Mutating a minibinder against a CHRD domain-containing protein

The target was a CHRD domain-containing protein from Terriglobia, possibly a single domain of it. Its site combined a largely hydrophobic helix near the N-terminus with several strands and neighbouring loops. The binder was a three-helix miniprotein of 91 residues. All structures and binding effects here were computed rather than measured, and may be mistaken.

Target sequence: MNKTKWEMACLRFAAALMLGLGVGWFGLPSLAQGGDTYKTRLSALPADAKTRPDLAGTGTVTATLSGTKLTVNGTFEGLKTNAVSAKLQNGIVAGVRGPAFADLTITKAMSGTITGSADLNPQQLQNLKKGGIYVQIYTEKPTDGTLWGWLQH

Starting binder: DDELIEEVRYGVQDLSFYMHSRYLRAVKKNKNNKRLLRLLIKYMRKLNREKRRAIKKLRRARSLRRKRRIIRIYMRRFLRIVRAFLAELEQ

Predicted structure:
């Protein structure tokens, strides 16, 4: 058990907050008004030894809620293999994967765009407000999913 | 200040990825996944609830001094949640 690794992660988190260095944000300054707007980065899923070589990429997603309709627009780049599909998925809670409920359109390449929309039922709408809805990108490798992003208000 | 809110979001995301990675490592060592999944769900729910509370307070704060105090209080709460998860995961 390596207690030092997680303590170092906690110290980096503390230092970043105290220094106020926001290095990873990209050009979404006007989304501060987002009463109906949700956003996220796309990041690689947690890796193990077998998946680590193929887990790469980043992206951003903005989703707009109008009534029960969630409209998604995003970009991604830096995949190691081509994108195959993208889905909206209903997490058990924020951070814990759950079932897919809608297909999104994605450029079937190593970079491109993500678009689509879905009508949310009442449970999905409540879960969205708690940060429990996420975008999942699947690639040729690994087949279980490569990038994800949890929509945040 | 929206920058401080984004820092909380990214920081909690990093902590949640760390928790998930430790969960996956524990699953590989154990065949009984039900308990480990319940632990992950329990502590992810706690972490995200505290994140939402922190962000709500940051939106209401009018001064940088008050915002920094909020971050300091909630940082300790986030880390306590992660520590508790790791302790139960190691049992």
């Amino acid at each position: 058990m390596n207690k030092t690794k997680w303590e170092m992660a906690c110290l980096r988190f503390a230092a970043a907050l105290m220094l106020g260095l926001g290095v990873g944000w990209f050009g979404l300054p006007s989304l501060a008004q987002g009463g109906d707007t949700y956003k996220t980065r796309l990041s690689a899923l947690p890796a193990d030894a077998k998946t680590r070589p193929d887990l790469a990429g980043t992206g951003t997603v903005t989703a707009t809620l109008s009534g029960t309709k969630l409209t998604v627009n995003g970009t991604f780049e830096g995949l190691k293999t081509n994108a195959v599909s993208a889905k909206l998925q209903n997490g058990i809670v924020a951070g814990v994967r759950g079932p897919a409920f809608a297909d999104l359109t994605i450029t079937k390449a190593m970079s491109g765009t993500i678009t689509g929309s879905a009508d949310l039922n009442p449970q999905q709408l409540q879960n969205l407000k708690k940060g429990g809805i996420y975008v999942q990108i699947y690639t040729e490798k690994p087949t279980d999913g490569t990038l994800w992003g949890w929509l945040q208000h | 200040d929206d920058e401080l809110i984004e820092e909380v979001r990214y920081g909690v995301q990093d902590l949640s990825f760390y928790m998930h990675s430790r969960y996956l490592r524990a699953v590989k060592k154990n065949k009984n996944n039900k308990r480990l999944l319940r632990l992950l769900i329990k502590y992810m729910r706690k972490l995200n609830r505290e994140k939402r509370r922190a962000i709500k307070k940051l939106r209401r704060a009018r001064s940088l001094r008050r915002k920094r105090r909020i971050i300091r209080i909630y940082m300790r709460r986030f880390l306590r949640i992660v520590r508790a998860f790791l302790a139960e995961l190691e049992q």

The first step was E90K, in binder helix 3, where the glutamate had no lasting contact with the target. Predicted binding was unchanged. The lysine found no partner either, which probably explains why reversing the charge mattered little, although the binder settled somewhat differently. The starting sequence remained the best design so far.

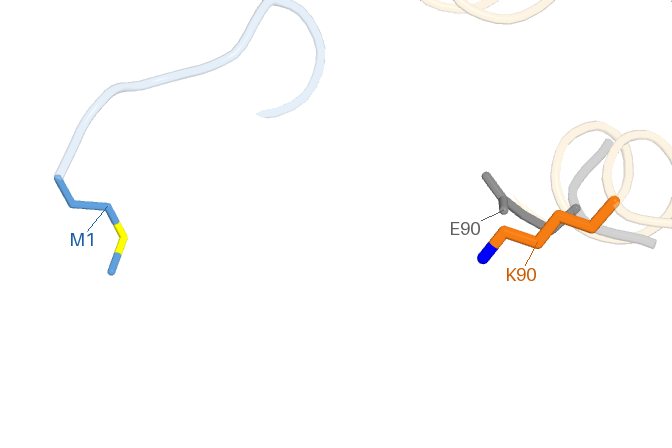
E90K near target M1, with the old side chain gray, the new one orange and target residues blue. Only one of the repeated predictions is pictured each time, with dashes for its possible hydrogen bonds; only those that persist from model to model count as bonds in the text.

S21K replaced a helix 1 serine that grazed target P46. The design ranked about the same, and the mutation was set aside. The lysine only brushed target P46 and A47, apparently gaining little from its extra length.

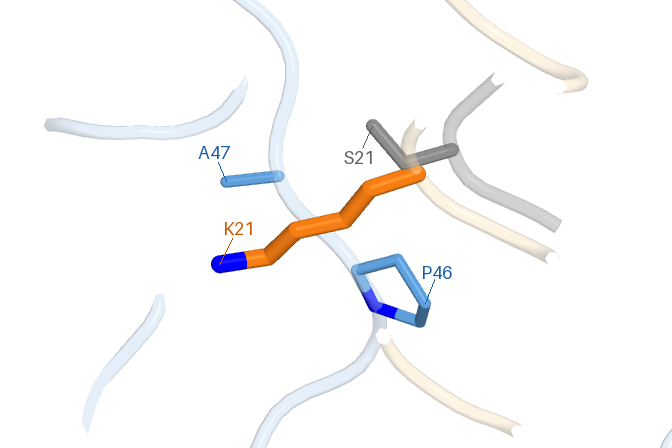
S21K beside target P46 and A47.

L86H changed a helix 3 leucine that rested against target W6. Expected affinity held level, so leucine stayed. The histidine made no consistent contact, suggesting that this particular touch on the tryptophan was dispensable.

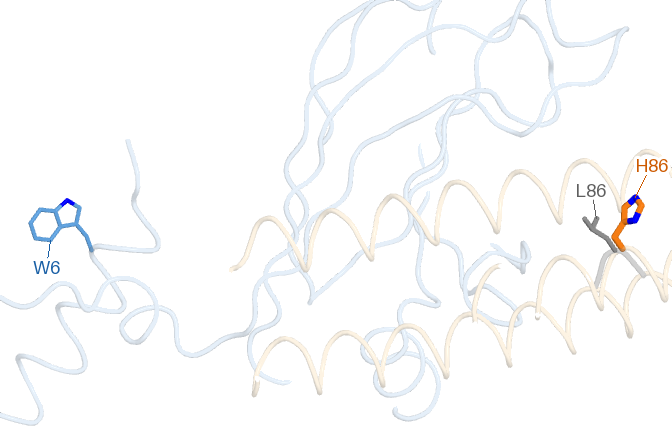
L86H with target W6.

Next came E7L in helix 1, where the binder's glutamate lay against target L17. The modelled interface was no better or worse, and the mutation was dropped. The leucine met target A16 as the binder repositioned, and binder D14 gained a salt bridge to target R12 while binder M75 left target A14. These exchanges may have cancelled out.

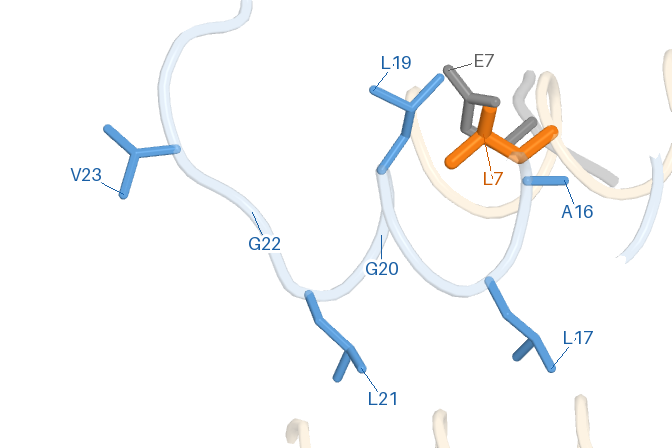
E7L near target A16, L17 and the stretch from L19 to V23.

L79G removed a helix 3 side chain that contacted target C10. Predicted binding stayed about level, and leucine was retained. The glycine only skimmed target W6. New contacts elsewhere, including binder D14 with target R12, may have offset the loss of both the leucine and the salt bridge from binder K28 to target D48.

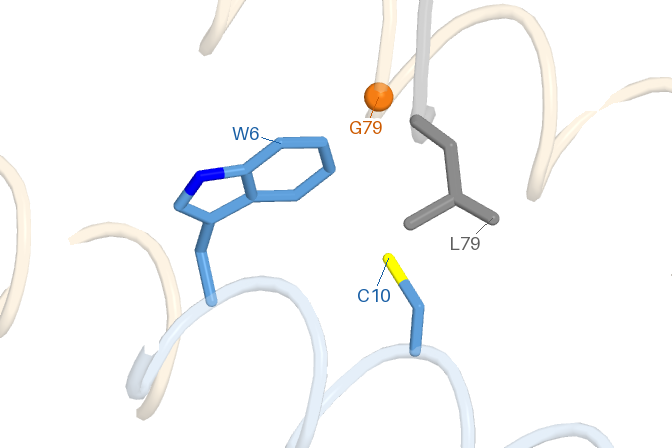
L79G with target W6 and C10.

F17T altered a helix 1 phenylalanine that sat against target strand residues S43 and W148. Predicted binding improved, making this the best design so far. The threonine leaned on target P46, and binder Q13 gained a hydrogen bond to the backbone of target R41. The smaller side chain may have let helix 1 settle where its polar groups could reach the strand, a benefit that could outweigh an aromatic contact.

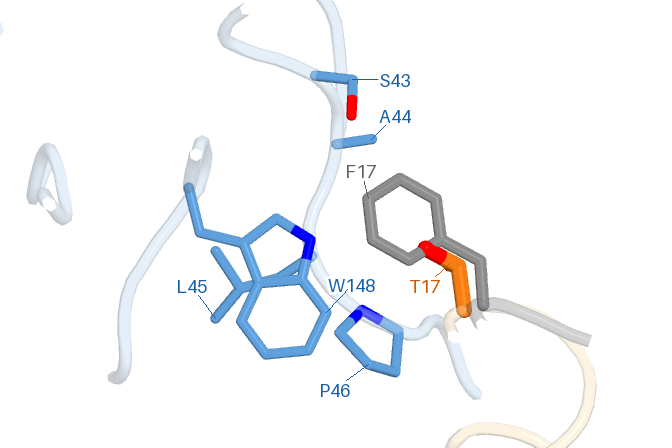
F17T among target S43, A44, L45, P46 and W148.

With T17 in place, binder S21 hydrogen-bonded to the backbone of target A47, and the next step was S21N. The modelled interface deteriorated sharply, so serine was kept. The asparagine preserved that bond and lay against target P46, but the binder moved, and its M75 and R83 lost touch with target A14 and W6. Accommodating the amide may have displaced helix 3. Size alone was a poor explanation, since the longer, more flexible lysine had been tolerated before F17T.

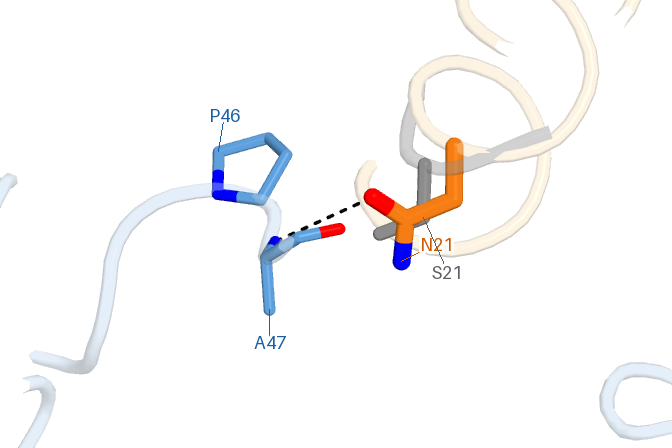
S21N beside target P46 and A47.

Y10D exchanged a helix 1 tyrosine that lay along target R41. The design ranked better and became the best design so far, now carrying F17T+Y10D. The aspartate formed a salt bridge and a backbone hydrogen bond with R41 and also touched target R12, while binder Q13 reached target W150. A short acidic side chain probably complemented these arginines better than the ring had.

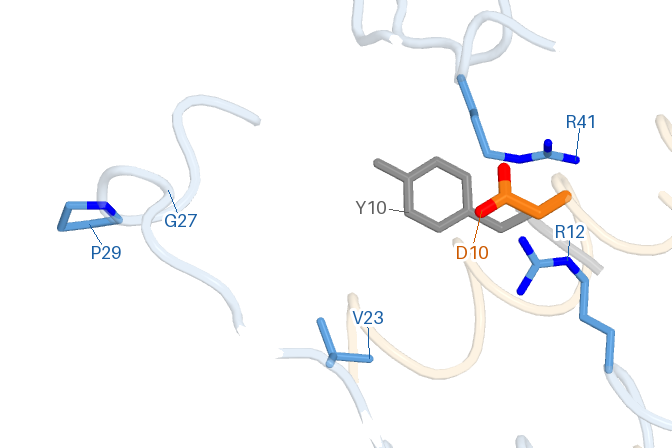
Y10D with target R12, V23, G27, P29 and R41.

D2N changed a loop aspartate at the binder's N-terminus that had no persistent target contact. Predicted binding was reduced, and the mutation was discarded. The asparagine made no regular contact either, so the contacts did not explain the result.

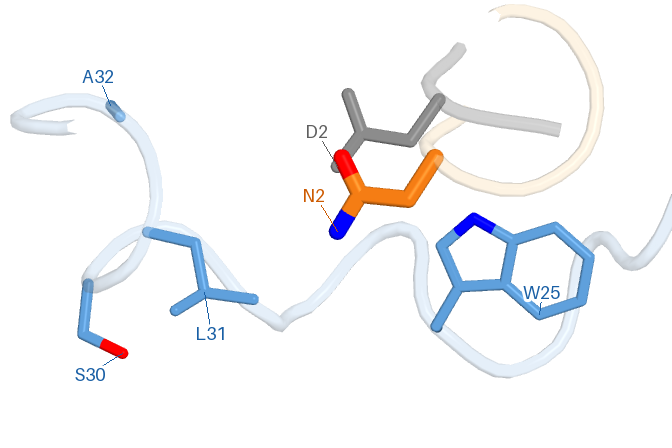
D2N with target W25, S30, L31 and A32.

In helix 2, K51R replaced a lysine that hydrogen-bonded to target Q152. This was expected to enhance affinity, and it joined F17T+Y10D in the best design so far. The arginine kept the bond and also lay against the glutamine, while neighbouring binder R52 engaged target K130, including its backbone. Some contacts lapsed, among them binder R9's bond to target H153. The broad, flat guanidinium group plausibly offered Q152 more surface than lysine's amine could.

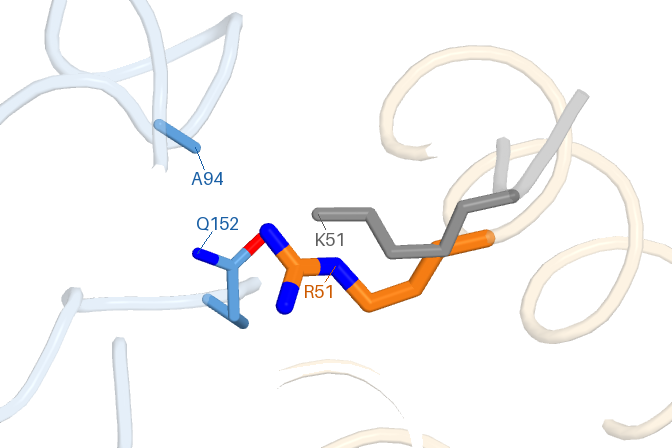
K51R with target A94 and Q152.

E90N returned to the unpartnered glutamate in helix 3. The ranking hardly moved, and glutamate stayed. The asparagine also remained free of the target, and elsewhere binder R25 bonded to the backbone of target M1 while binder L86 left target W6, with no evident net effect.

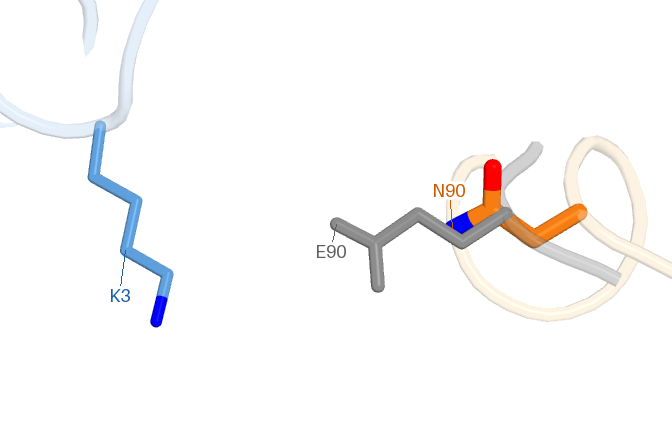
E90N near target K3.

Y18S shortened a helix 1 tyrosine that nestled against target W6. Predicted binding was greatly reduced, and the tyrosine was kept. The serine still touched W6, as binder R22 now did, but binder D10 lost its backbone bond to target R41, and binder I41 and R51 lost packing with target V93 and Q152. The large ring probably braced the wider interface in a way serine could not.

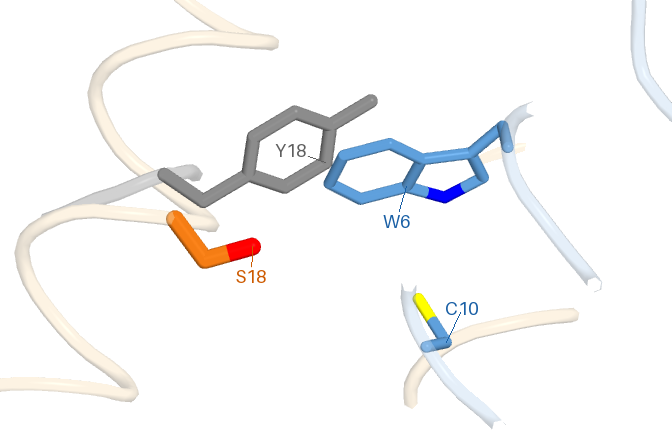
Y18S with target W6 and C10.

E90D trimmed the helix 3 glutamate that lacked a target partner, preserving its charge. The modelled interface fared about equally, and the mutation was not adopted. Aspartate likewise made no lasting contact, although contacts along the target's helix were reshuffled. Position 90 seemed indifferent to charge.

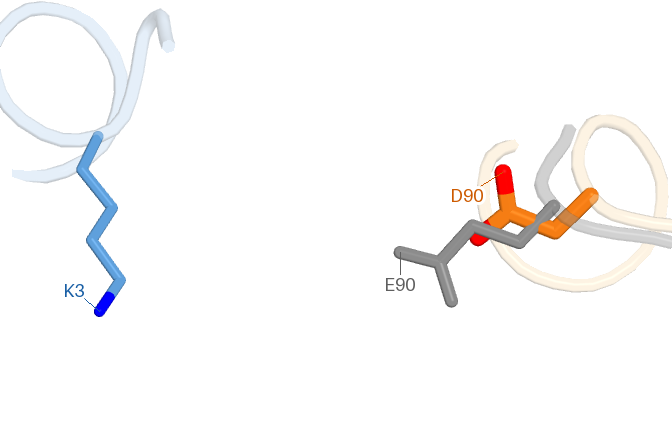
E90D near target K3.

E7N revisited the binder glutamate that rested on target L17. Predicted binding was essentially unchanged, so glutamate remained. The asparagine only grazed target L17 and G20. Together with E7L, this suggested that neither the charge nor that contact was critical.

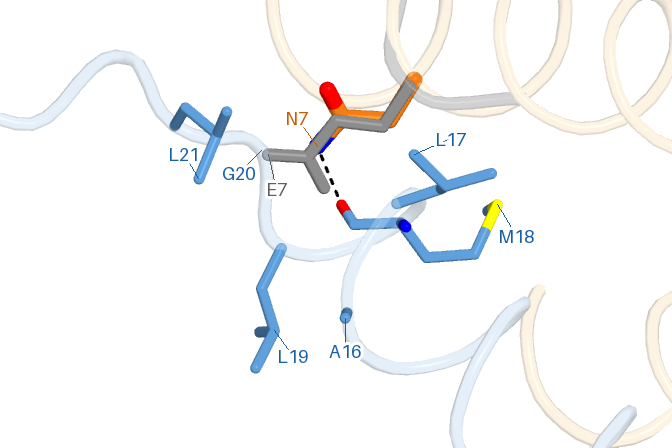
E7N alongside target residues A16 to L21.

R72M replaced a helix 3 arginine that lightly touched target M18. The design ranked much the same and was not carried forward. The methionine held no contact, and as the binder shifted, its E7 and M75 parted from target L17 and A14. These contacts apparently contributed little.

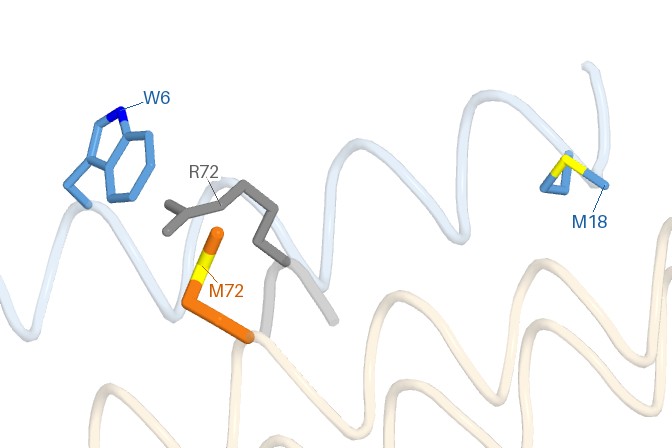
R72M with target W6 and M18.

The best design overall carried Y10D+F17T+K51R. It ranked far better than the starting binder, and its interface was predicted with confidence.

Final binder: DDELIEEVRDGVQDLSTYMHSRYLRAVKKNKNNKRLLRLLIKYMRKLNRERRRAIKKLRRARSLRRKRRIIRIYMRRFLRIVRAFLAELEQ

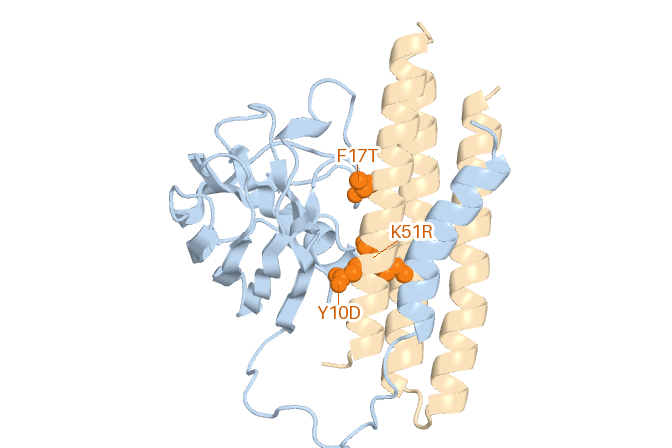
The final complex, with the target pale blue, the binder pale orange and side chains that differ from the start as orange spheres.

Against the target's strands, the predictions favored compact, polar side chains on binder helix 1. An aspartate at position 10 paired with target R41, supported by binder D14. A threonine at 17 sat against target P46, apparently leaving binder Q13 room to hydrogen-bond with target T40, R41, S43 and W150. The original aromatic residues at 10 and 17 ranked worse, whereas beside target W6 the predictions strongly favored tyrosine over serine at binder position 18.

On helix 2, they favored arginine at 51, against target Q152. Binder L40, I41 and M44 covered the target loop from I92 to V96, and binder N48 and R52 bonded to the backbones of target A94 and K130, although none of these was tested by mutation. Helix 3 lay along the target's N-terminal helix and tolerated the mutations tried at 72, 79, 86 and 90, as helix 1 did at 7. The changes to avoid, according to the predictions, were serine at binder position 18, asparagine at 21 and, less severely and for unclear reasons, asparagine at 2.